The target is a TetR family transcriptional regulator from Gammaproteobacteria. The site is a mostly helical patch in its N-terminal region, approached here by a 94-residue minibinder. Nothing was measured: all structures and binding effects below are computational predictions.

Target sequence: MTKKTTNSGSDGKPRARAVRMSPEARKAQLLASALSICAKKGIGEAYHSDVAEMSGVSVPTTFHYFPTKENMVDSVIAEISRFLIHEVVEKHFEDSAAAPDIIINILMEFCDTIDRHPDYIQVWLEWSVAIRGRLWASYLEFYKHATGGVKVVLLRGAREGTIAQSVNAELASRVIVGAAHMIAQMRFAGSSRDDVLETVTSLVDGYIAGV

Starting binder: GASFEELADALREIVRSVRGMDIEDAIKSLAEKLAENGMTVDEFLNVLARLMLTDEEMDRFFDRFDEENWETLMKLLQELERERRRRRRRRRRR

In silico complex, binder last:
Amino acid sequence: MTKKTTNSGSDGKPRARAVRMSPEARKAQLLASALSICAKKGIGEAYHSDVAEMSGVSVPTTFHYFPTKENMVDSVIAEISRFLIHEVVEKHFEDSAAAPDIIINILMEFCDTIDRHPDYIQVWLEWSVAIRGRLWASYLEFYKHATGGVKVVLLRGAREGTIAQSVNAELASRVIVGAAHMIAQMRFAGSSRDDVLETVTSLVDGYIAGV
Amino acid sequence: GASFEELADALREIVRSVRGMDIEDAIKSLAEKLAENGMTVDEFLNVLARLMLTDEEMDRFFDRFDEENWETLMKLLQELERERRRRRRRRRRR
């Protein structure tokens, strides 16, 4: 038996060593790879070896930055949470528009995120239904922050007089965050941005604004 | 303490002592021998990352490892390091 195990290593794409990175830049590179792997394989199927291969580094290097699989996954989840709270939910808070229009803008920002960051939304979708797993508590914490953010806008609308008197801000915030699942499902199933906009506008006009 | 070359020599010697074992036994023995040697998890990772680039025998041995083998090794090393820290704290208390 002289067939070498597949890889002479040195001939293929080796672990790339052309550029020296700061520890912070290296960790960000590895995190981006881990997020991509989670989106491609599923959260529970992302391993240090996959990240090493994608990033062009050794497996020991990936463990240096993420000591456990759990730590690596938690870091991915934290980045998705940070992004969705700050770049989607809170992005439109200072708009001069009426509260119903701000809600539409938040929902359409989420819709547009599917095109710009499909990996984030794929992982978020899996995360959002992981009821039996260890990540569920972190999803509920994210959910509390996301609904809390939407509720701020709804309470502003109540003060402005731009939302229907029948709207319970706490419950309505849950409906609005729940619409993100509808948007993701519509877009991944091939519905157009225009179809999403029409649906979201109809929901907000009928339920929030009372028109 | 130990220089890179001292750690590298120790790791090579430990790997040679376990490389003939079935992978599951090799992982357990590797973790125990690294802990007995006193090599920290950080030292092991740093030395191995360099040796896998430069030492064909090291690369070949760790090429046997699948995803779960790496996870098992790392969990064992981390647990053994925590145990050493607990024992040292208890002895100093006395």

In the starting model, binder helix 3 laid L45, L48 and M52 against target P60, with L45 also reaching F63. From helix 5, E67 touched target Y47, W70 covered V59, P60 and F63, and M74 rested on F63. Binder E71 hydrogen bonded to target H48, and Q78 to the backbone of P67. Each variant was built on and compared with the template, meaning the best design up to then. All changes are in the binder.

The first variant combined L45Q, L48F, A49L and E68W, and predicted binding was greatly reduced. No reliable pose emerged. Binder L45 and L48 had both sat on target P60, whereas A49 and E68 only grazed the target. Polar glutamine and bulkier neighbors may have spoiled the fit around that proline.

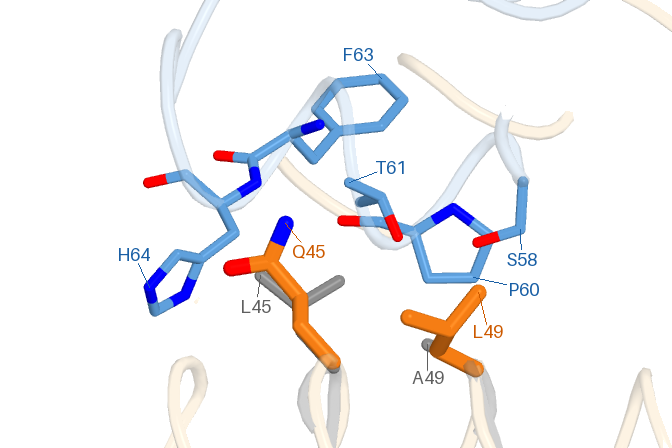
L45Q and A49L overlaid on the earlier pose near target S58, P60, T61, F63 and H64, with old side chains gray, new ones orange and target residues blue. In every panel, a dashed line is a polar contact in that particular model; only those that persist from model to model count as bonds in the text.

L53V, D63Y, E71D and Q78A together were predicted to be very damaging, and the binder could not be placed with confidence. Its positions 53 and 63 had made no steady contact. Aspartate may be too short for E71's hydrogen bond to target H48, and alanine cannot make Q78's side-chain bond to the P67 backbone.

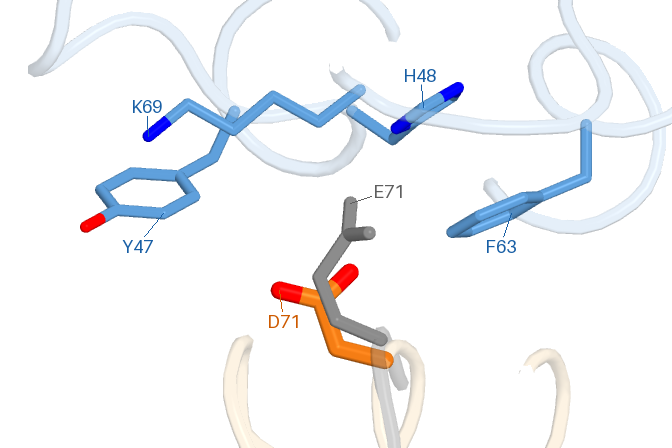
E71D beside target Y47, H48, F63 and K69.

With A2M, N46E, R50E and E71Y, predicted binding was improved. Where binder E71 had offered a hydrogen bond to target H48, tyrosine packed against Y47, H48, F63 and K69 and bonded to both H48's side chain and its backbone. Binder E67 also gained a hydrogen bond to target S49. The other new residues made no steady contact, so the tyrosine, with its broad ring and polar tip, was the likeliest contributor, though it was not tested alone. This variant became the template.

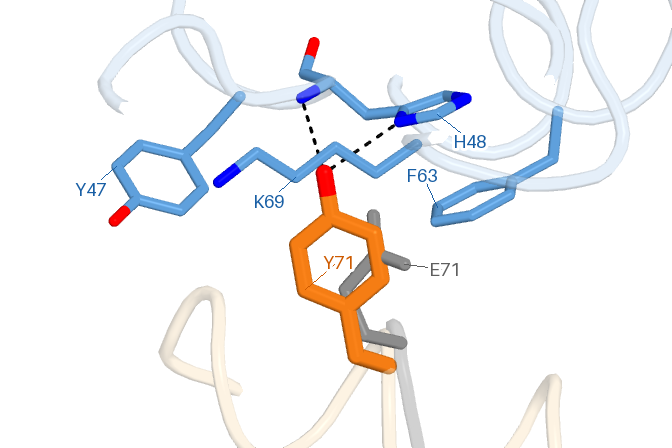
E71Y with target Y47, H48, F63 and K69.

Y71K with Q78G gave much weaker predicted binding. Lysine kept none of the tyrosine's contacts, and glycine lost the bond to the target's P67 backbone. The binder shifted, and new contacts from its E67 to target H48 and S49 apparently did not compensate.

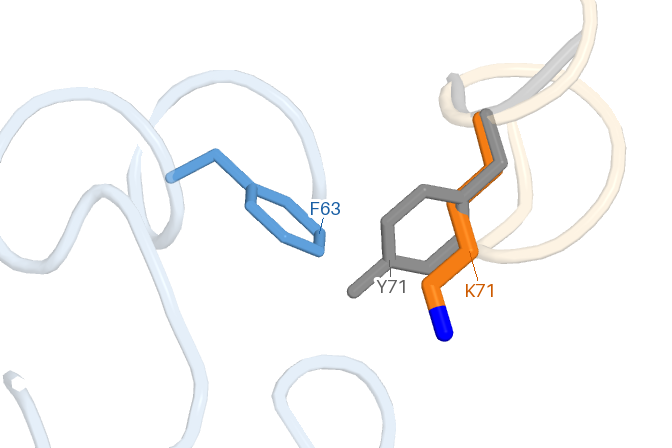
Y71K near target F63, with the old binder superimposed on the new pose.

The pair A49I and M52L was predicted to be advantageous. Binder A49 had only brushed target S58, P60 and T61, but isoleucine packed against P60, T61 and H64 in an adjusted pose. L52 stayed on P60 as methionine had. The larger hydrophobic side chain at 49 probably filled space that alanine left open, although the changes were not separated. Both were carried into the new template.

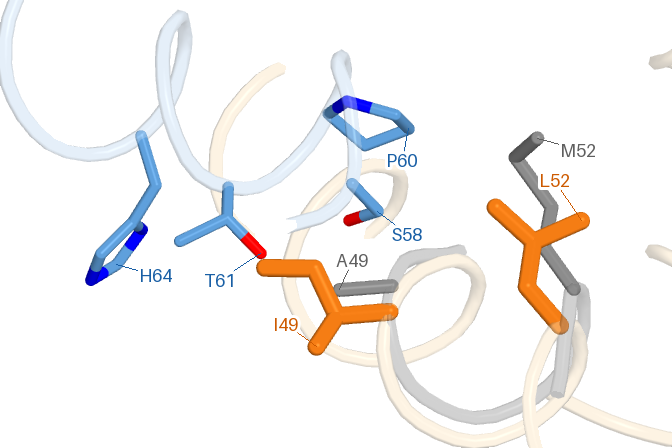
A49I and M52L alongside target S58, P60, T61 and H64.

Next came L45M and Y71M, and predicted binding fell sharply. In a different pose, binder M45 lacked leucine's contacts with target P60 and F63, while M71 touched only F63. Methionine is hydrophobic, but it has neither tyrosine's flat ring nor the hydroxyl suited to bonding with H48.

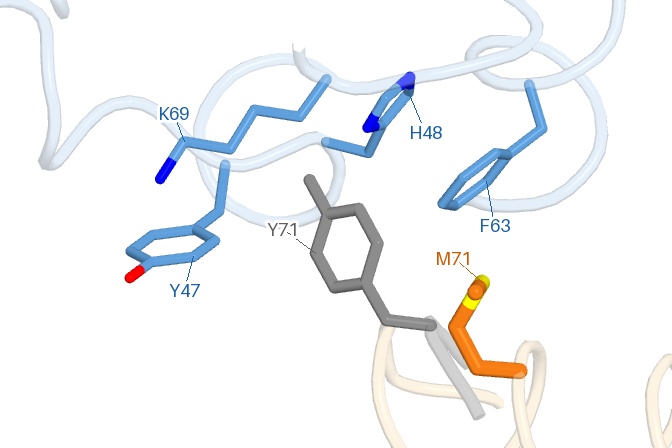
Y71M with target Y47, H48, F63 and K69.

For L53D, T54R, E67V and Y71H, predicted binding was far weaker. Binder positions 53 and 54 lost their faint contact with target R15, and V67 packed on Y47 and S49 without glutamate's hydrogen bond. H71 made no steady contact, and binder W70 left target F63 as the pose moved. Histidine, though aromatic, may be too short to stand in for tyrosine.

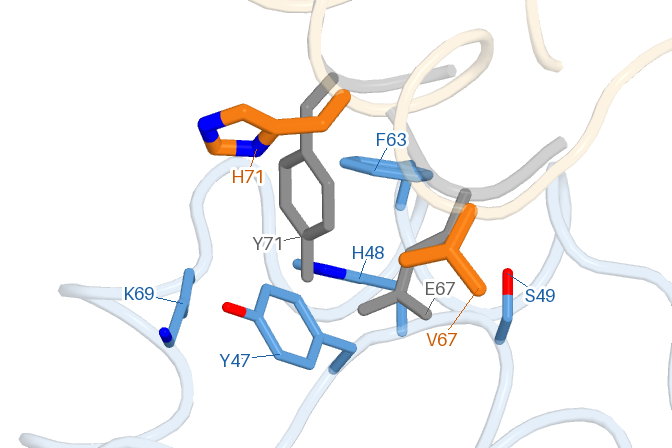
Y71H and E67V near target Y47, H48, S49, F63 and K69.

A variant carrying L45I, E46L, L48T and E67R showed reduced predicted binding. Binder R67 formed salt bridges with the target's E45 and D50, but came near its positively charged K41 and lost the bond to S49. Binder I45 and T48 still touched target P60, while L46 only skimmed H64, where E46 had come to pack. In the shifted pose, binder I49 left H64, W70 left F63 and Y71 lost its bond to the H48 backbone. Those losses may have outweighed the new charge pairs.

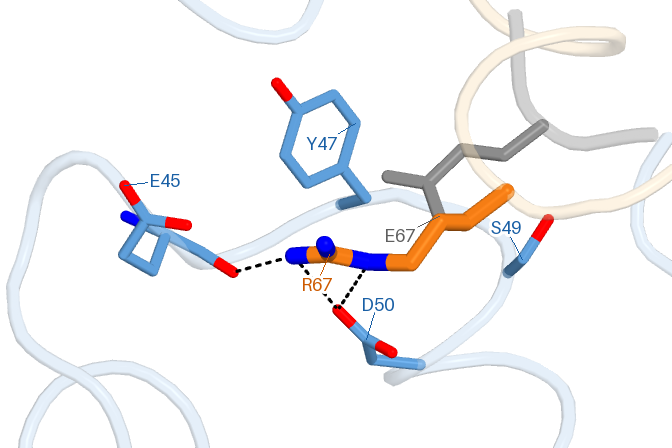
E67R among target E45, Y47, S49 and D50.

R12I and E32R were predicted to be highly damaging, leaving no dependable pose. These positions, in binder helices 1 and 2, had no steady target contact, so the interface does not explain the result. An effect on the binder's own fold is possible.

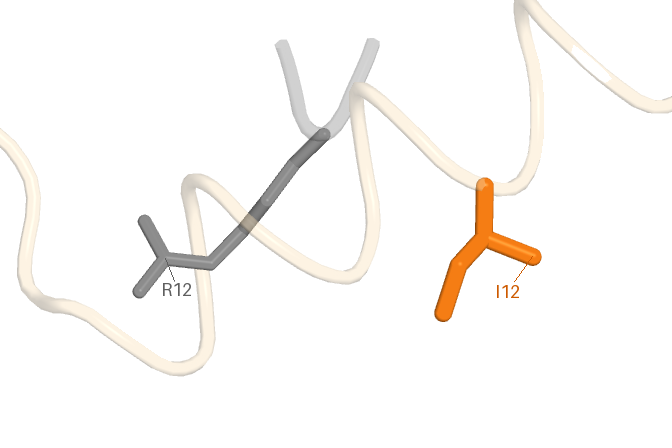
R12I overlaid on the earlier pose, with no target residue close enough to draw.

With L53P and E67P, predicted binding dropped steeply and the pose became uncertain. Binder L53 had only grazed target R15, but E67 had packed on Y47 and bonded to S49. Proline cannot make that side-chain bond and tends to break helices, so it may have distorted both interface helices.

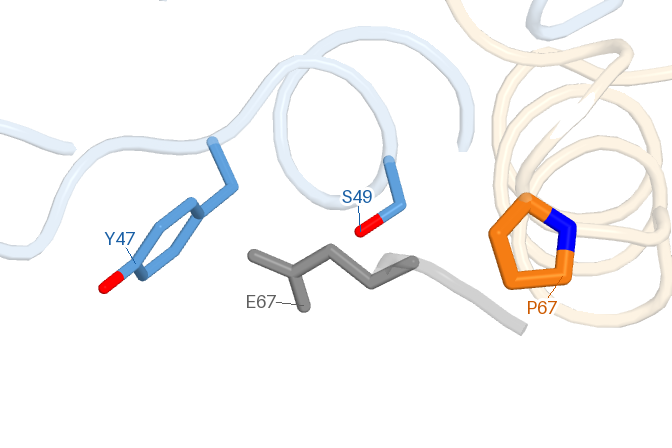
E67P overlaid on the earlier pose beside target Y47 and S49.

The combination L45Y, E46D, L52D and Y71K made predicted binding much weaker. Binder Y45 moved from target P60 and F63 to H64, which D46 no longer touched. Binder D52 traded packing on P60 for hydrogen bonds to R17, S58 and T61, and K71 kept only F63. The shifted binder gained other contacts, but its I49, W70 and M74 each lost hydrophobic packing, which the replacements seemingly could not make up for.

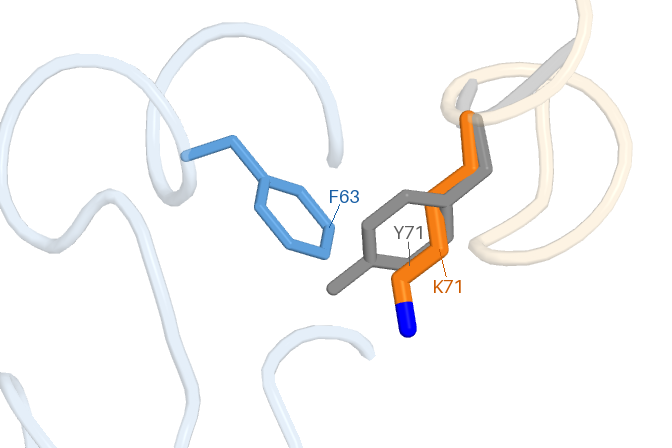
Y71K near target F63, with the old binder placed on the new pose.

L48A plus E67L was predicted to be severely damaging, with no trustworthy placement. Alanine offers much less surface than binder L48 had laid on target P60, and leucine cannot reproduce E67's hydrogen bond to S49. Either could have mattered.

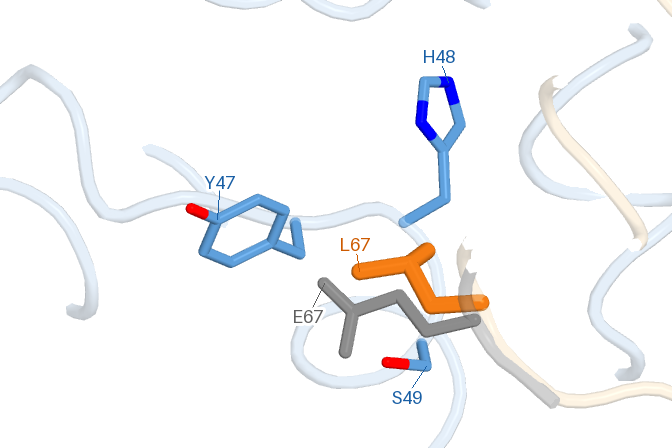
E67L next to target Y47, H48 and S49.

Under L45I and L52F, predicted binding was reduced. Both binder positions kept their partners and added to them, I45 reaching target H64 and F52 reaching S58. The contacts therefore do not explain the decline, though the shifted pose suggests these shapes fitted less comfortably than leucine.

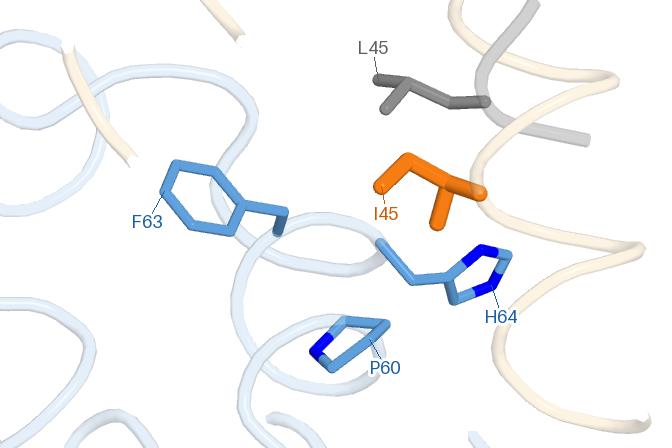
L45I against target P60, F63 and H64.

L52V, T54I, D63S and Q78R gave weaker predicted binding. Binder R78 kept the bond to the target's P67 backbone and added packing on P67 and T68. However, the pose moved, the shorter V52 no longer reached P60, and I54 lost a marginal contact with R15. Binder position 63 stayed out of contact. Losing the packing on P60 is a plausible cause.

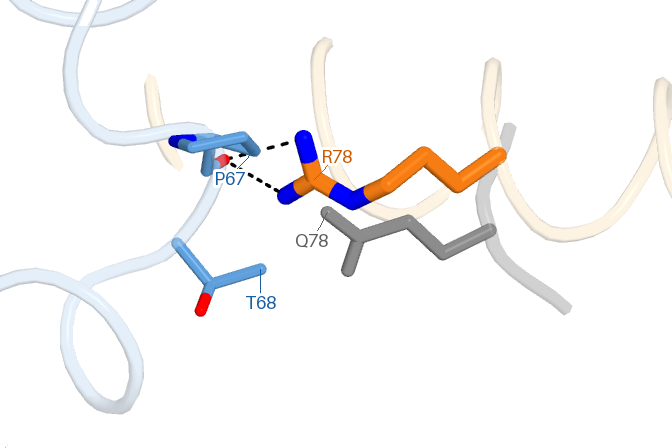
Q78R beside target P67 and T68.

D9R and S17E were predicted to be tolerated, with binding essentially unchanged. Neither position in binder helix 1 had steady target contact before or after, and packing on target H64 passed from binder I49 to L45. The template was kept.

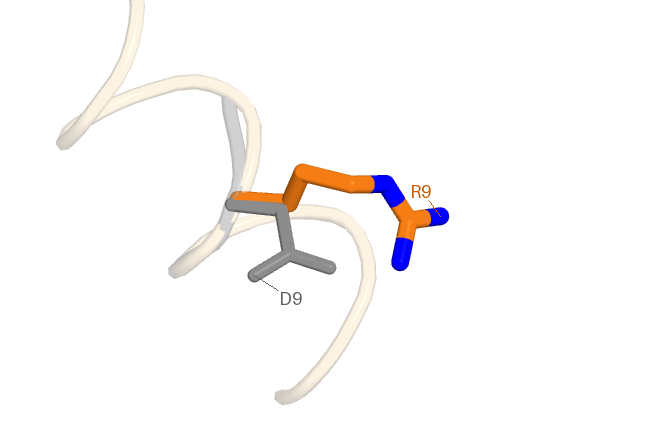
D9R with the old binder superimposed on the new pose and no target residue near enough to show.

For L45E, D55Y, Y71W and M74L, predicted binding was greatly reduced. Binder E45 and L74 lost their predecessors' hydrophobic contacts, and W71, lacking tyrosine's hydroxyl, touched only target F63. Binder Y55 found target G12, K13 and P14, but in the displaced pose L48 and I49 came off P60 and Q78 lost its hydrogen bond. A charge beside P60 and F63 was probably a poor match.

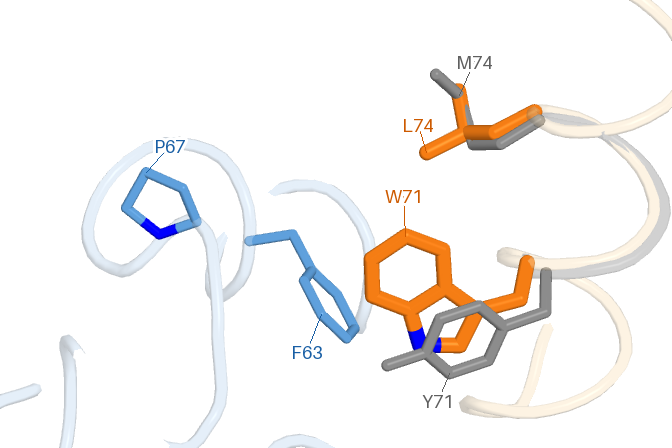
Y71W and M74L near target F63 and P67, with the old binder laid over the new pose.

I49L with W70L left predicted binding far weaker, without a credible pose. Binder I49 had covered target P60, T61 and H64, and W70 had spanned V59, P60 and F63. Leucine branches differently from isoleucine and is much smaller than tryptophan, so coverage of P60 may have suffered on both sides.

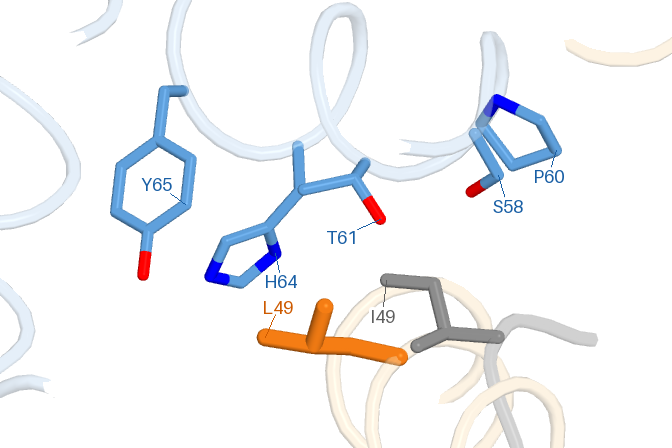
I49L with target S58, P60, T61, H64 and Y65.

L48A and I49L together were predicted to be strongly damaging, and no clear pose was found. Both original binder residues had packed on target P60, and shrinking one while reshaping the other probably loosened that fit. Every variant containing either change fared badly, but neither was tried alone.

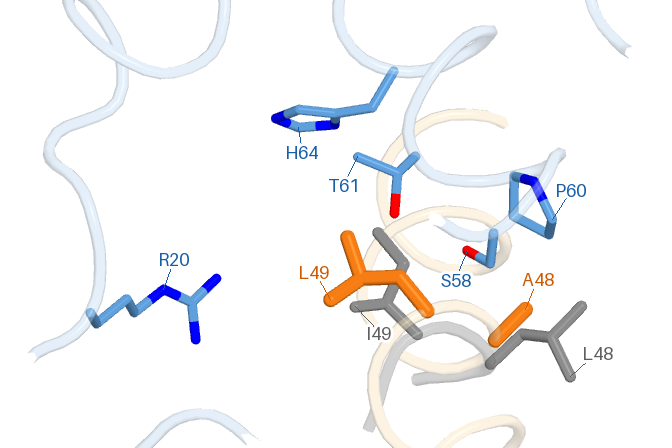
I49L and L48A near target R20, S58, P60, T61 and H64.

The best design overall carried A2M, N46E, A49I, R50E, M52L and E71Y. Its predicted binding was far stronger than the starting binder's, and its interface was modelled with confidence.

Final binder: GMSFEELADALREIVRSVRGMDIEDAIKSLAEKLAENGMTVDEFLEVLIELLLTDEEMDRFFDRFDEENWYTLMKLLQELERERRRRRRRRRRR

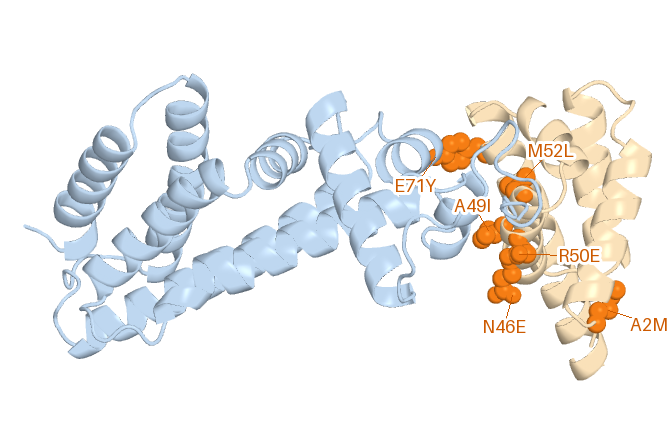
The whole final complex, with the target pale blue, the binder pale orange and side chains that differ from the start as orange spheres.

For this target, the predictions favored close hydrophobic packing around P60 and F63, supplied by binder leucines at 45, 48 and 52, isoleucine at 49, tryptophan at 70 and methionine at 74. At binder position 71 they favored tyrosine, whose ring and hydroxyl suited the surface formed by target Y47, H48, F63 and K69. Polar binder residues lined the rim: E67 bonded to target S49, Q78 bonded to the P67 backbone, E46 lay against H64, and E50 formed a salt bridge with R17 in the final model.

Since changes always came in groups, the preferences at single positions remain inferences. The predictions argued against replacing binder Y71, shrinking or charging the residues around target P60, putting proline in the interface helices, and gaining peripheral contacts at the expense of the central packing.